Substitutions in a nanobody against a Lysobacter DUF2845 protein

The target was a DUF2845 domain-containing protein from Lysobacter.

Target sequence: MFAFTLLAASSAQAAESYAFGNRVLTVGDTAGKLVELAGSPVHKEPVENKFGAHEAERWEFRRDDKTLLVTIRDGKVYQIDEVY

Starting nanobody, numbered sequentially along the chain: EVQLVESGGGLVQPGGSLRLSCAASGFTFSRSVMSWVRQAPGKGLEWIGRIYGSGVTAYNPSLKSLVTISRDNSKNTLYLQMNSLRAEDTATYYCAKDDNLAPSGNGLDGLDYWGQGTTVTVSS

All structures here were modeled, and the effects on binding are predictions that no experiment has tested.

Step 1 was R31Y+L101F+P103I. In the binder's CDR1, R31 lay against target P46 and formed a salt bridge with E48. In CDR3, L101 rested on target V47 and E55, while P103 grazed target R58 and Q79. The variant ranked lower than the start, which remained the current lead. It had no reliable pose, so contacts could not explain why.

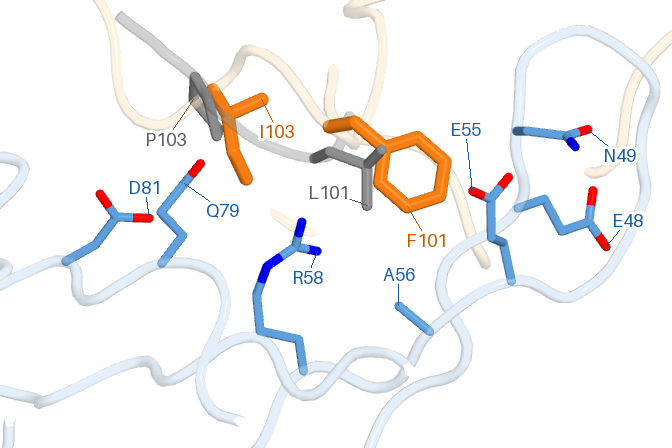
L101F+P103I near target E55, R58 and Q79, with old side chains gray, new ones orange and target residues blue. The close-ups each come from a single predicted structure, whose polar contacts are dashed; the text follows the consensus of the predictions, so the two can differ.

Step 2 tried Y52R+S54K+L108T. In CDR2, Y52 lay against target R58 and L69, and S54 hydrogen-bonded to target E60 and, through its backbone, E45. L108 in CDR3 had no lasting contact. This combination ranked far lower and could not be placed with confidence. An arginine facing target R58 may have traded aromatic packing for charge repulsion, though that was never isolated.

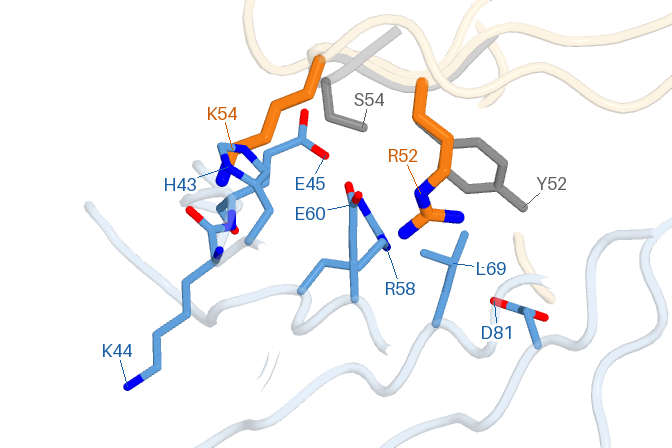
Y52R+S54K overlaid on the earlier pose, near target E45, R58, E60 and L69.

Step 3 made S30E+R31Y+N100P. S30 in CDR1 brushed target E45, R31 sat on target P46 and E48, and N100 in CDR3 hydrogen-bonded to target R58 and the E48 backbone. The result ranked higher and became the current lead. E30 made no steady contact, Y31 covered target P46 and E48, and P100 settled against target V47, while the L101 backbone gained a hydrogen bond to target Y78. Aromatic rings often pack well on proline, and P100 may have stiffened CDR3 in a useful shape, together outweighing the lost polar contacts.

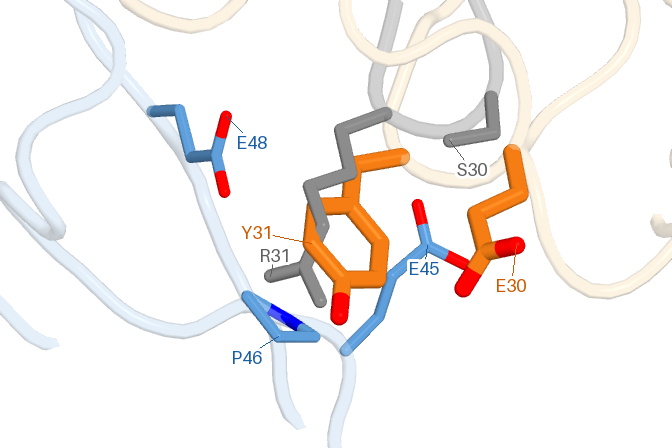
R31Y+S30E beside target E45, P46 and E48.

Step 4 applied Y31K+A58L+G105R to that lead. Y31 had covered target P46 and E48, A58 in CDR2 touched target A12, and G105 in CDR3 had no stable partner. It ranked far lower. Without a trustworthy pose, the lost ring could not be separated from the added bulk and charge.

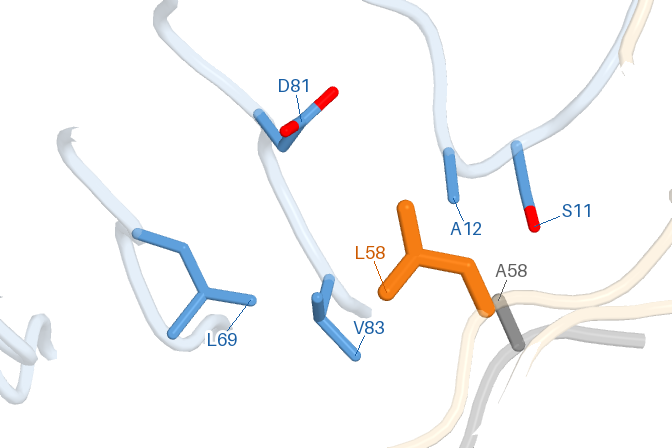
A58L near target A12, D81 and V83.

Step 5 was R50S+Y52F+N106L. R50 in CDR2 skimmed target A12, Y52 rested on target R58 and L69, and N106 in CDR3 lacked steady contact. The design ranked lower. F52 kept the tyrosine's packing, S50 held no contact and L106 reached target A12, but the pose shifted. That shift may have cost more than the new packing supplied.

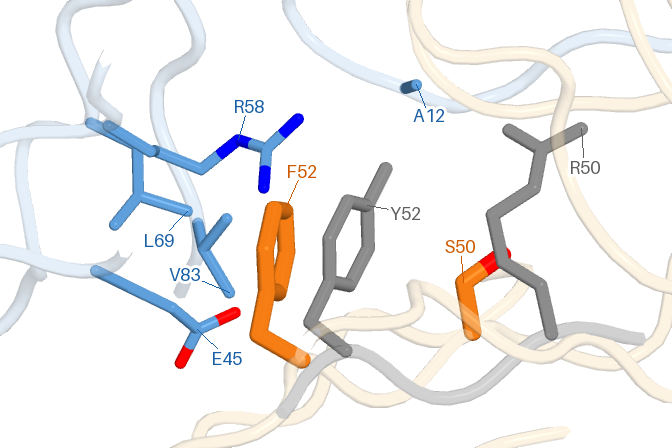
Y52F+R50S with target A12, R58 and L69.

Step 6 combined Y31R+A58L+P103M, replacing the ring on target P46 and E48, the alanine on target A12 and the proline grazing target Q79. It ranked far lower, with no dependable pose. As in step 4, leucine might have crowded position 58, but both variants had also lost Y31.

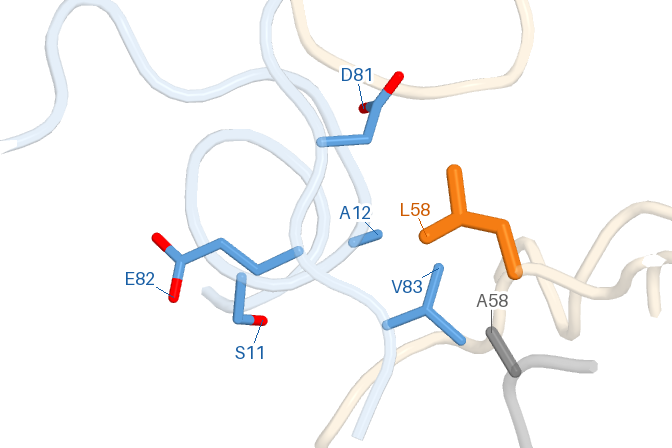
A58L among target S11, A12, D81 and V83.

Step 7 introduced S54R+L101M+N106V. S54 had bonded to target E45 and E60, L101 touched target V47, E55 and Y78, and N106 had no regular partner. These substitutions ranked lower. R54 kept the backbone bond, leaned on target H43 and formed a salt bridge with E60, while V106 stayed unengaged. M101 spread over target E55, A56, T71 and Y78 but lost the V47 contact and the backbone bond to Y78. Those losses plausibly outweighed the salt bridge.

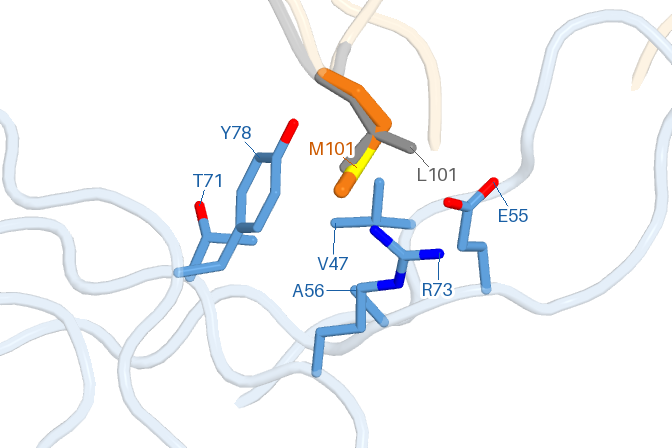
L101M beside target V47, E55, T71 and Y78.

Step 8, E30S+Y31R+D98R, restored the original CDR1 and reversed a charge in CDR3. Of the outgoing residues, only Y31 had steady contacts, with target P46 and E48. The variant ranked lower. R31 regained its salt bridge to target E48, S30 brushed target E45, and R98 found no partner. Losing the ring was one possible cause, and the shift toward positive charge was another.

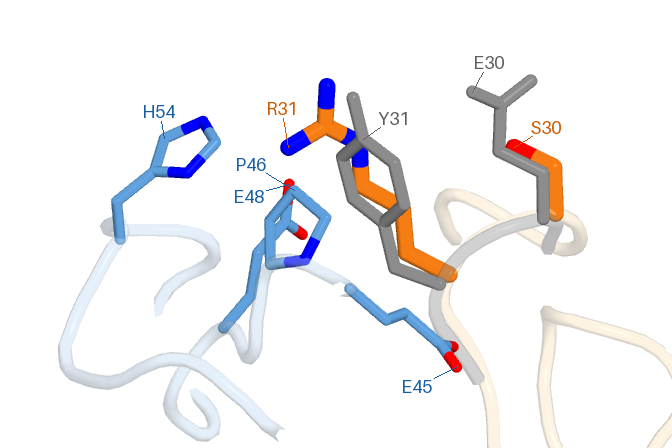
Y31R+E30S near target E45, P46 and E48.

Step 9 tried T57I+L101F+P103I. T57 in CDR2 grazed target V83, L101 lay on target V47, E55 and Y78, and P103 only just reached target Q79. This design ranked higher and took over as the current lead. I57 still only grazed V83. F101 kept the leucine's contacts and added target N49, A56 and R73. I103 packed against target Q79, the backbones of I103 and P100 both bonded to it, and binder T28 settled onto target E48.

The larger ring probably filled its site better, and replacing proline at 103 freed a backbone NH for hydrogen bonding. Y31, F101 and I103 had ranked lower together in step 1, so their value apparently depended on context, perhaps on P100 shaping the loop.

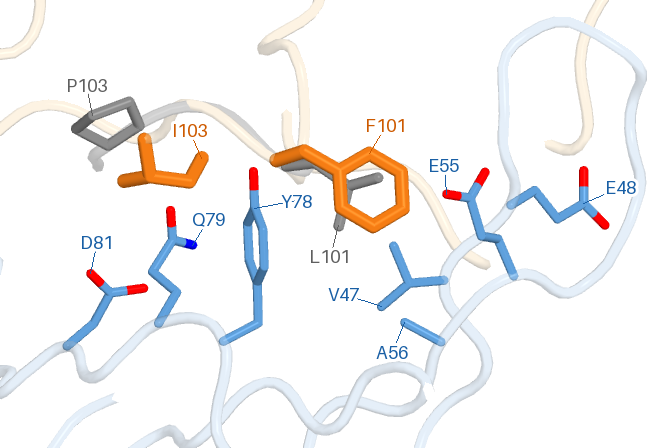
L101F+P103I against target V47, E55, Y78 and Q79.

Step 10 made G53Y+I103Q+N106L. The backbone of G53 in CDR2 bonded to target E45, I103 held target Q79, and N106 lightly touched target L6 and A9. The ranking was far lower and the pose uncertain. Tyrosine may not have fitted where glycine approached the target strand, but no contacts could confirm this.

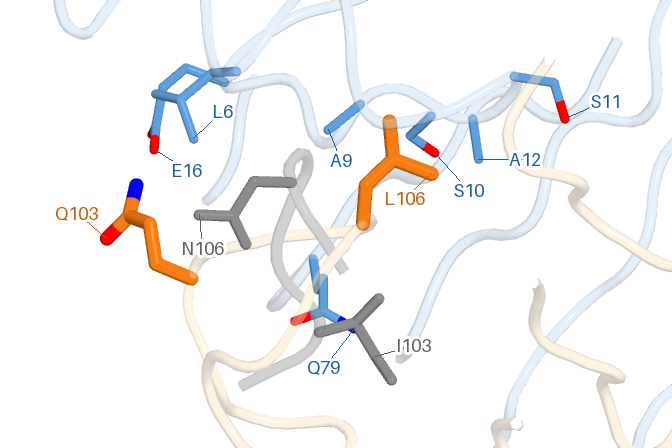
N106L+I103Q overlaid on the earlier pose, near target L6, A9 and Q79.

Step 11 was D109A alone, at a CDR3 position with no steady target contact. It ranked about the same and was not kept. Alanine made no contact either, suggesting that this charge mattered little to the interface.

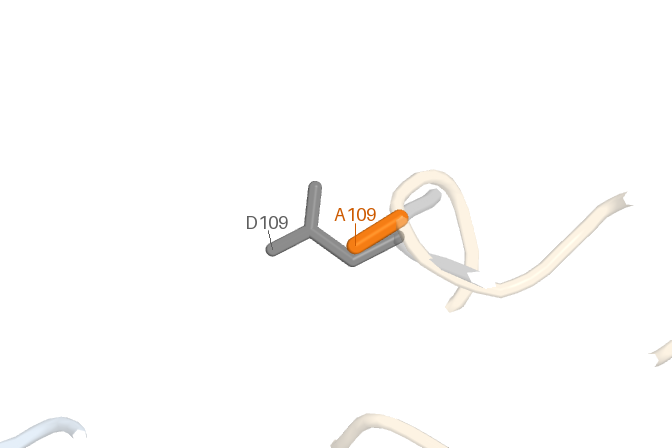
D109A, with no target residue close enough to draw.

Step 12 tested Y31K alone, removing the ring from target P46 and E48. It ranked far lower. Lysine touched both residues and added a salt bridge to E48, and the P100 backbone gained a bond to target R58. However, binder T28 stopped packing against E48, and S54 lost its bond to target E60. Tyrosine seemed to support neighboring contacts in a way that a flexible, charged chain could not.

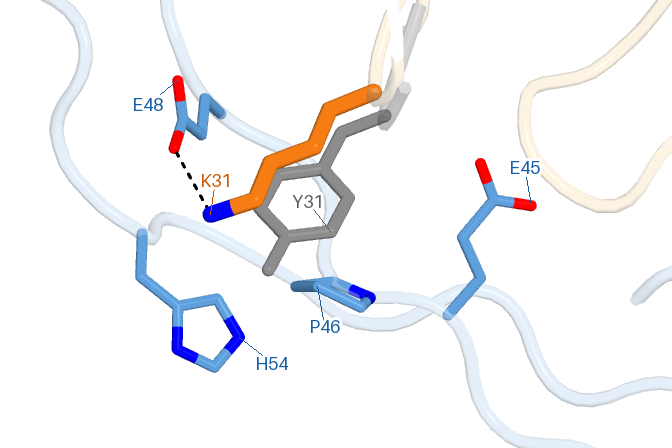
Y31K beside target P46 and E48.

Step 13 was Y31K+G53S+G105R. Y31 lay on target P46 and E48, while the backbones of G53 and, in this lead, G105 bonded to target E45 and S10, respectively. This too ranked far lower. K31 paired with target E48 but left P46, S53 bonded to target E45, and R105 merely skimmed target A9 and Q13. Although F101 gained contact with E48, T28 lost its hold there and S54 lost its bond to target E60. Given step 12, Y31K could have explained much of the drop.

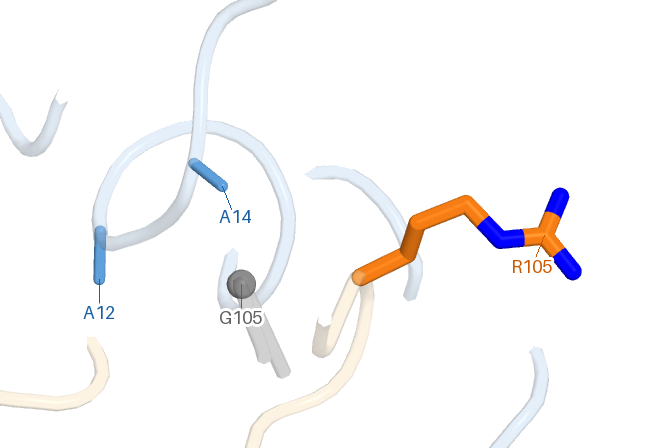
G105R near target A12 and A14.

Step 14 changed another CDR3 aspartate with no steady target contact, through D98V. The variant ranked higher, making it the current lead. Valine did not engage the target either, but binder R50 gained a salt bridge with target D81. The benefit was probably indirect: removing a negative charge may have freed R50 to pair across the interface.

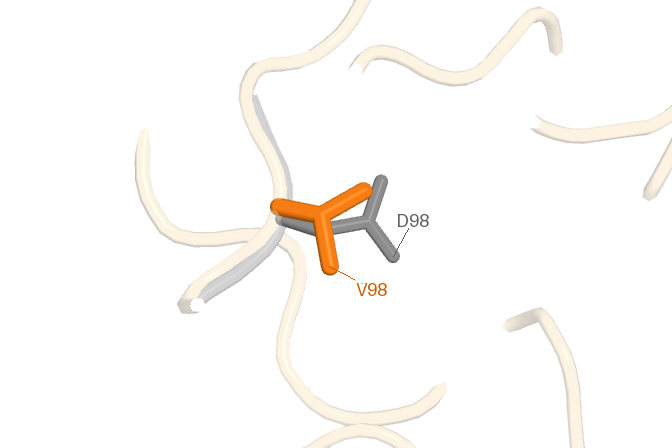
D98V, with no target residue within drawing range.

Step 15 brought in T28N+Y52T+P100H. T28 in CDR1 had touched and bonded to target E48. Y52 lay on target R58 and L69 and bonded to D81, while P100 met target V47 and Q79. The set ranked lower. N28 kept only the hydrogen bond, and T52 scarcely reached the target. H100 packed along target V47 to N49 and bonded to E55 and R58, and binder V56 and F101 gained packing. Yet the R50 salt bridge and the F101 backbone bond to target Y78 disappeared, so the added contacts apparently mattered less than those they displaced.

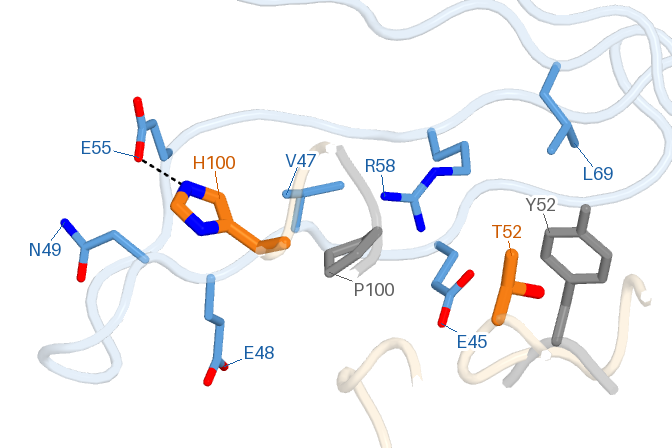
P100H+Y52T with target V47, E55, R58 and L69.

Step 16 altered CDR3 with P100I+I103R+G105Q. P100 rested on target V47, I103 now lay against target D81, both backbones bonded to target Q79, and G105 had no steady contact in this lead. It ranked far lower. I100 kept V47, Q105 met target T5 and F101 picked up target R73, but R103 only brushed target Y78 and Q79. The Q79 bonds, the R50 salt bridge and the T28 packing were gone, suggesting that the loop no longer sat properly along the strand.

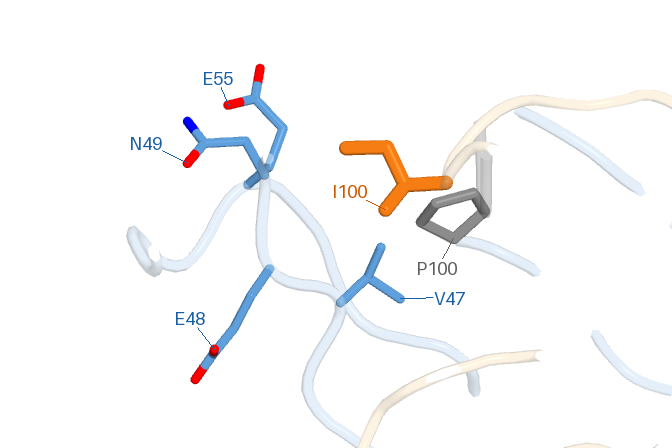
P100I near target V47, E48, N49 and E55, with the old binder overlaid on the new pose.

Step 17 was Y31R alone, returning the original residue to the site on target P46 and E48. The reversion ranked far lower. Arginine touched both and restored the salt bridge, but as with lysine, T28 lost its packing on E48 and S54 its bond to target E60. The ring's shape appeared to count for more here than matching charges.

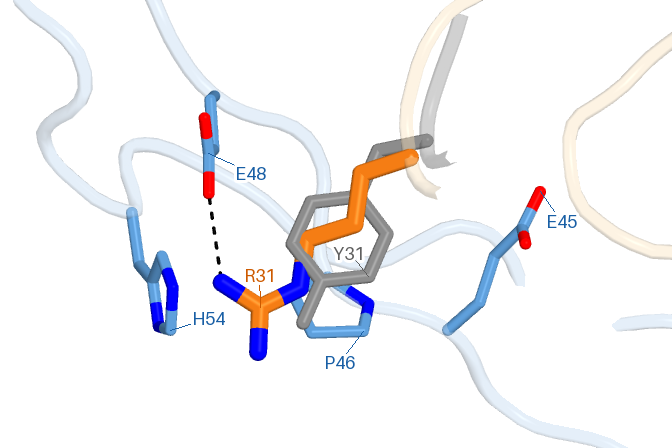
Y31R beside target P46 and E48.

The best design came from step 14 and carried S30E+R31Y+T57I+D98V+N100P+L101F+P103I. It ranked far higher than the start and had a confidently predicted interface.

Final sequence: EVQLVESGGGLVQPGGSLRLSCAASGFTFEYSVMSWVRQAPGKGLEWIGRIYGSGVIAYNPSLKSLVTISRDNSKNTLYLQMNSLRAEDTATYYCAKVDPFAISGNGLDGLDYWGQGTTVTVSS

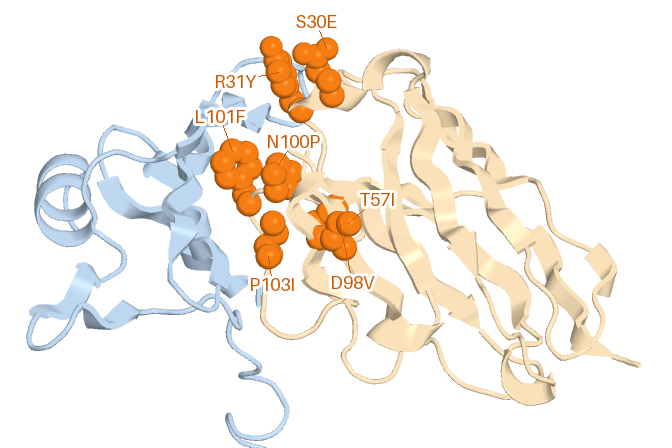
The whole final complex, with the target pale blue, the binder pale orange and side chains that differ from the start as orange spheres.

Overall, the predictions favored a binder that laid aromatic and nonpolar side chains on the target's strands and secured them with backbone hydrogen bonds. In CDR1, that meant tyrosine at 31 over target P46 and E48, supported by T28. In CDR2, it meant Y52 on target R58 and L69, small residues at 53 and 54 by target E45 and E60, and R50 paired with target D81. In CDR3, valine was preferred to aspartate at 98, along with P100, F101 and I103 against target V47, Y78 and Q79, although those three were only tested in combinations.

The clearest thing to avoid in these models was lysine or arginine at 31, despite the salt bridge on offer. Bulkier residues at 53, 54 or 58 were also suspect, though never isolated, as were combinations that gave up the backbone bonds to target Y78 and Q79.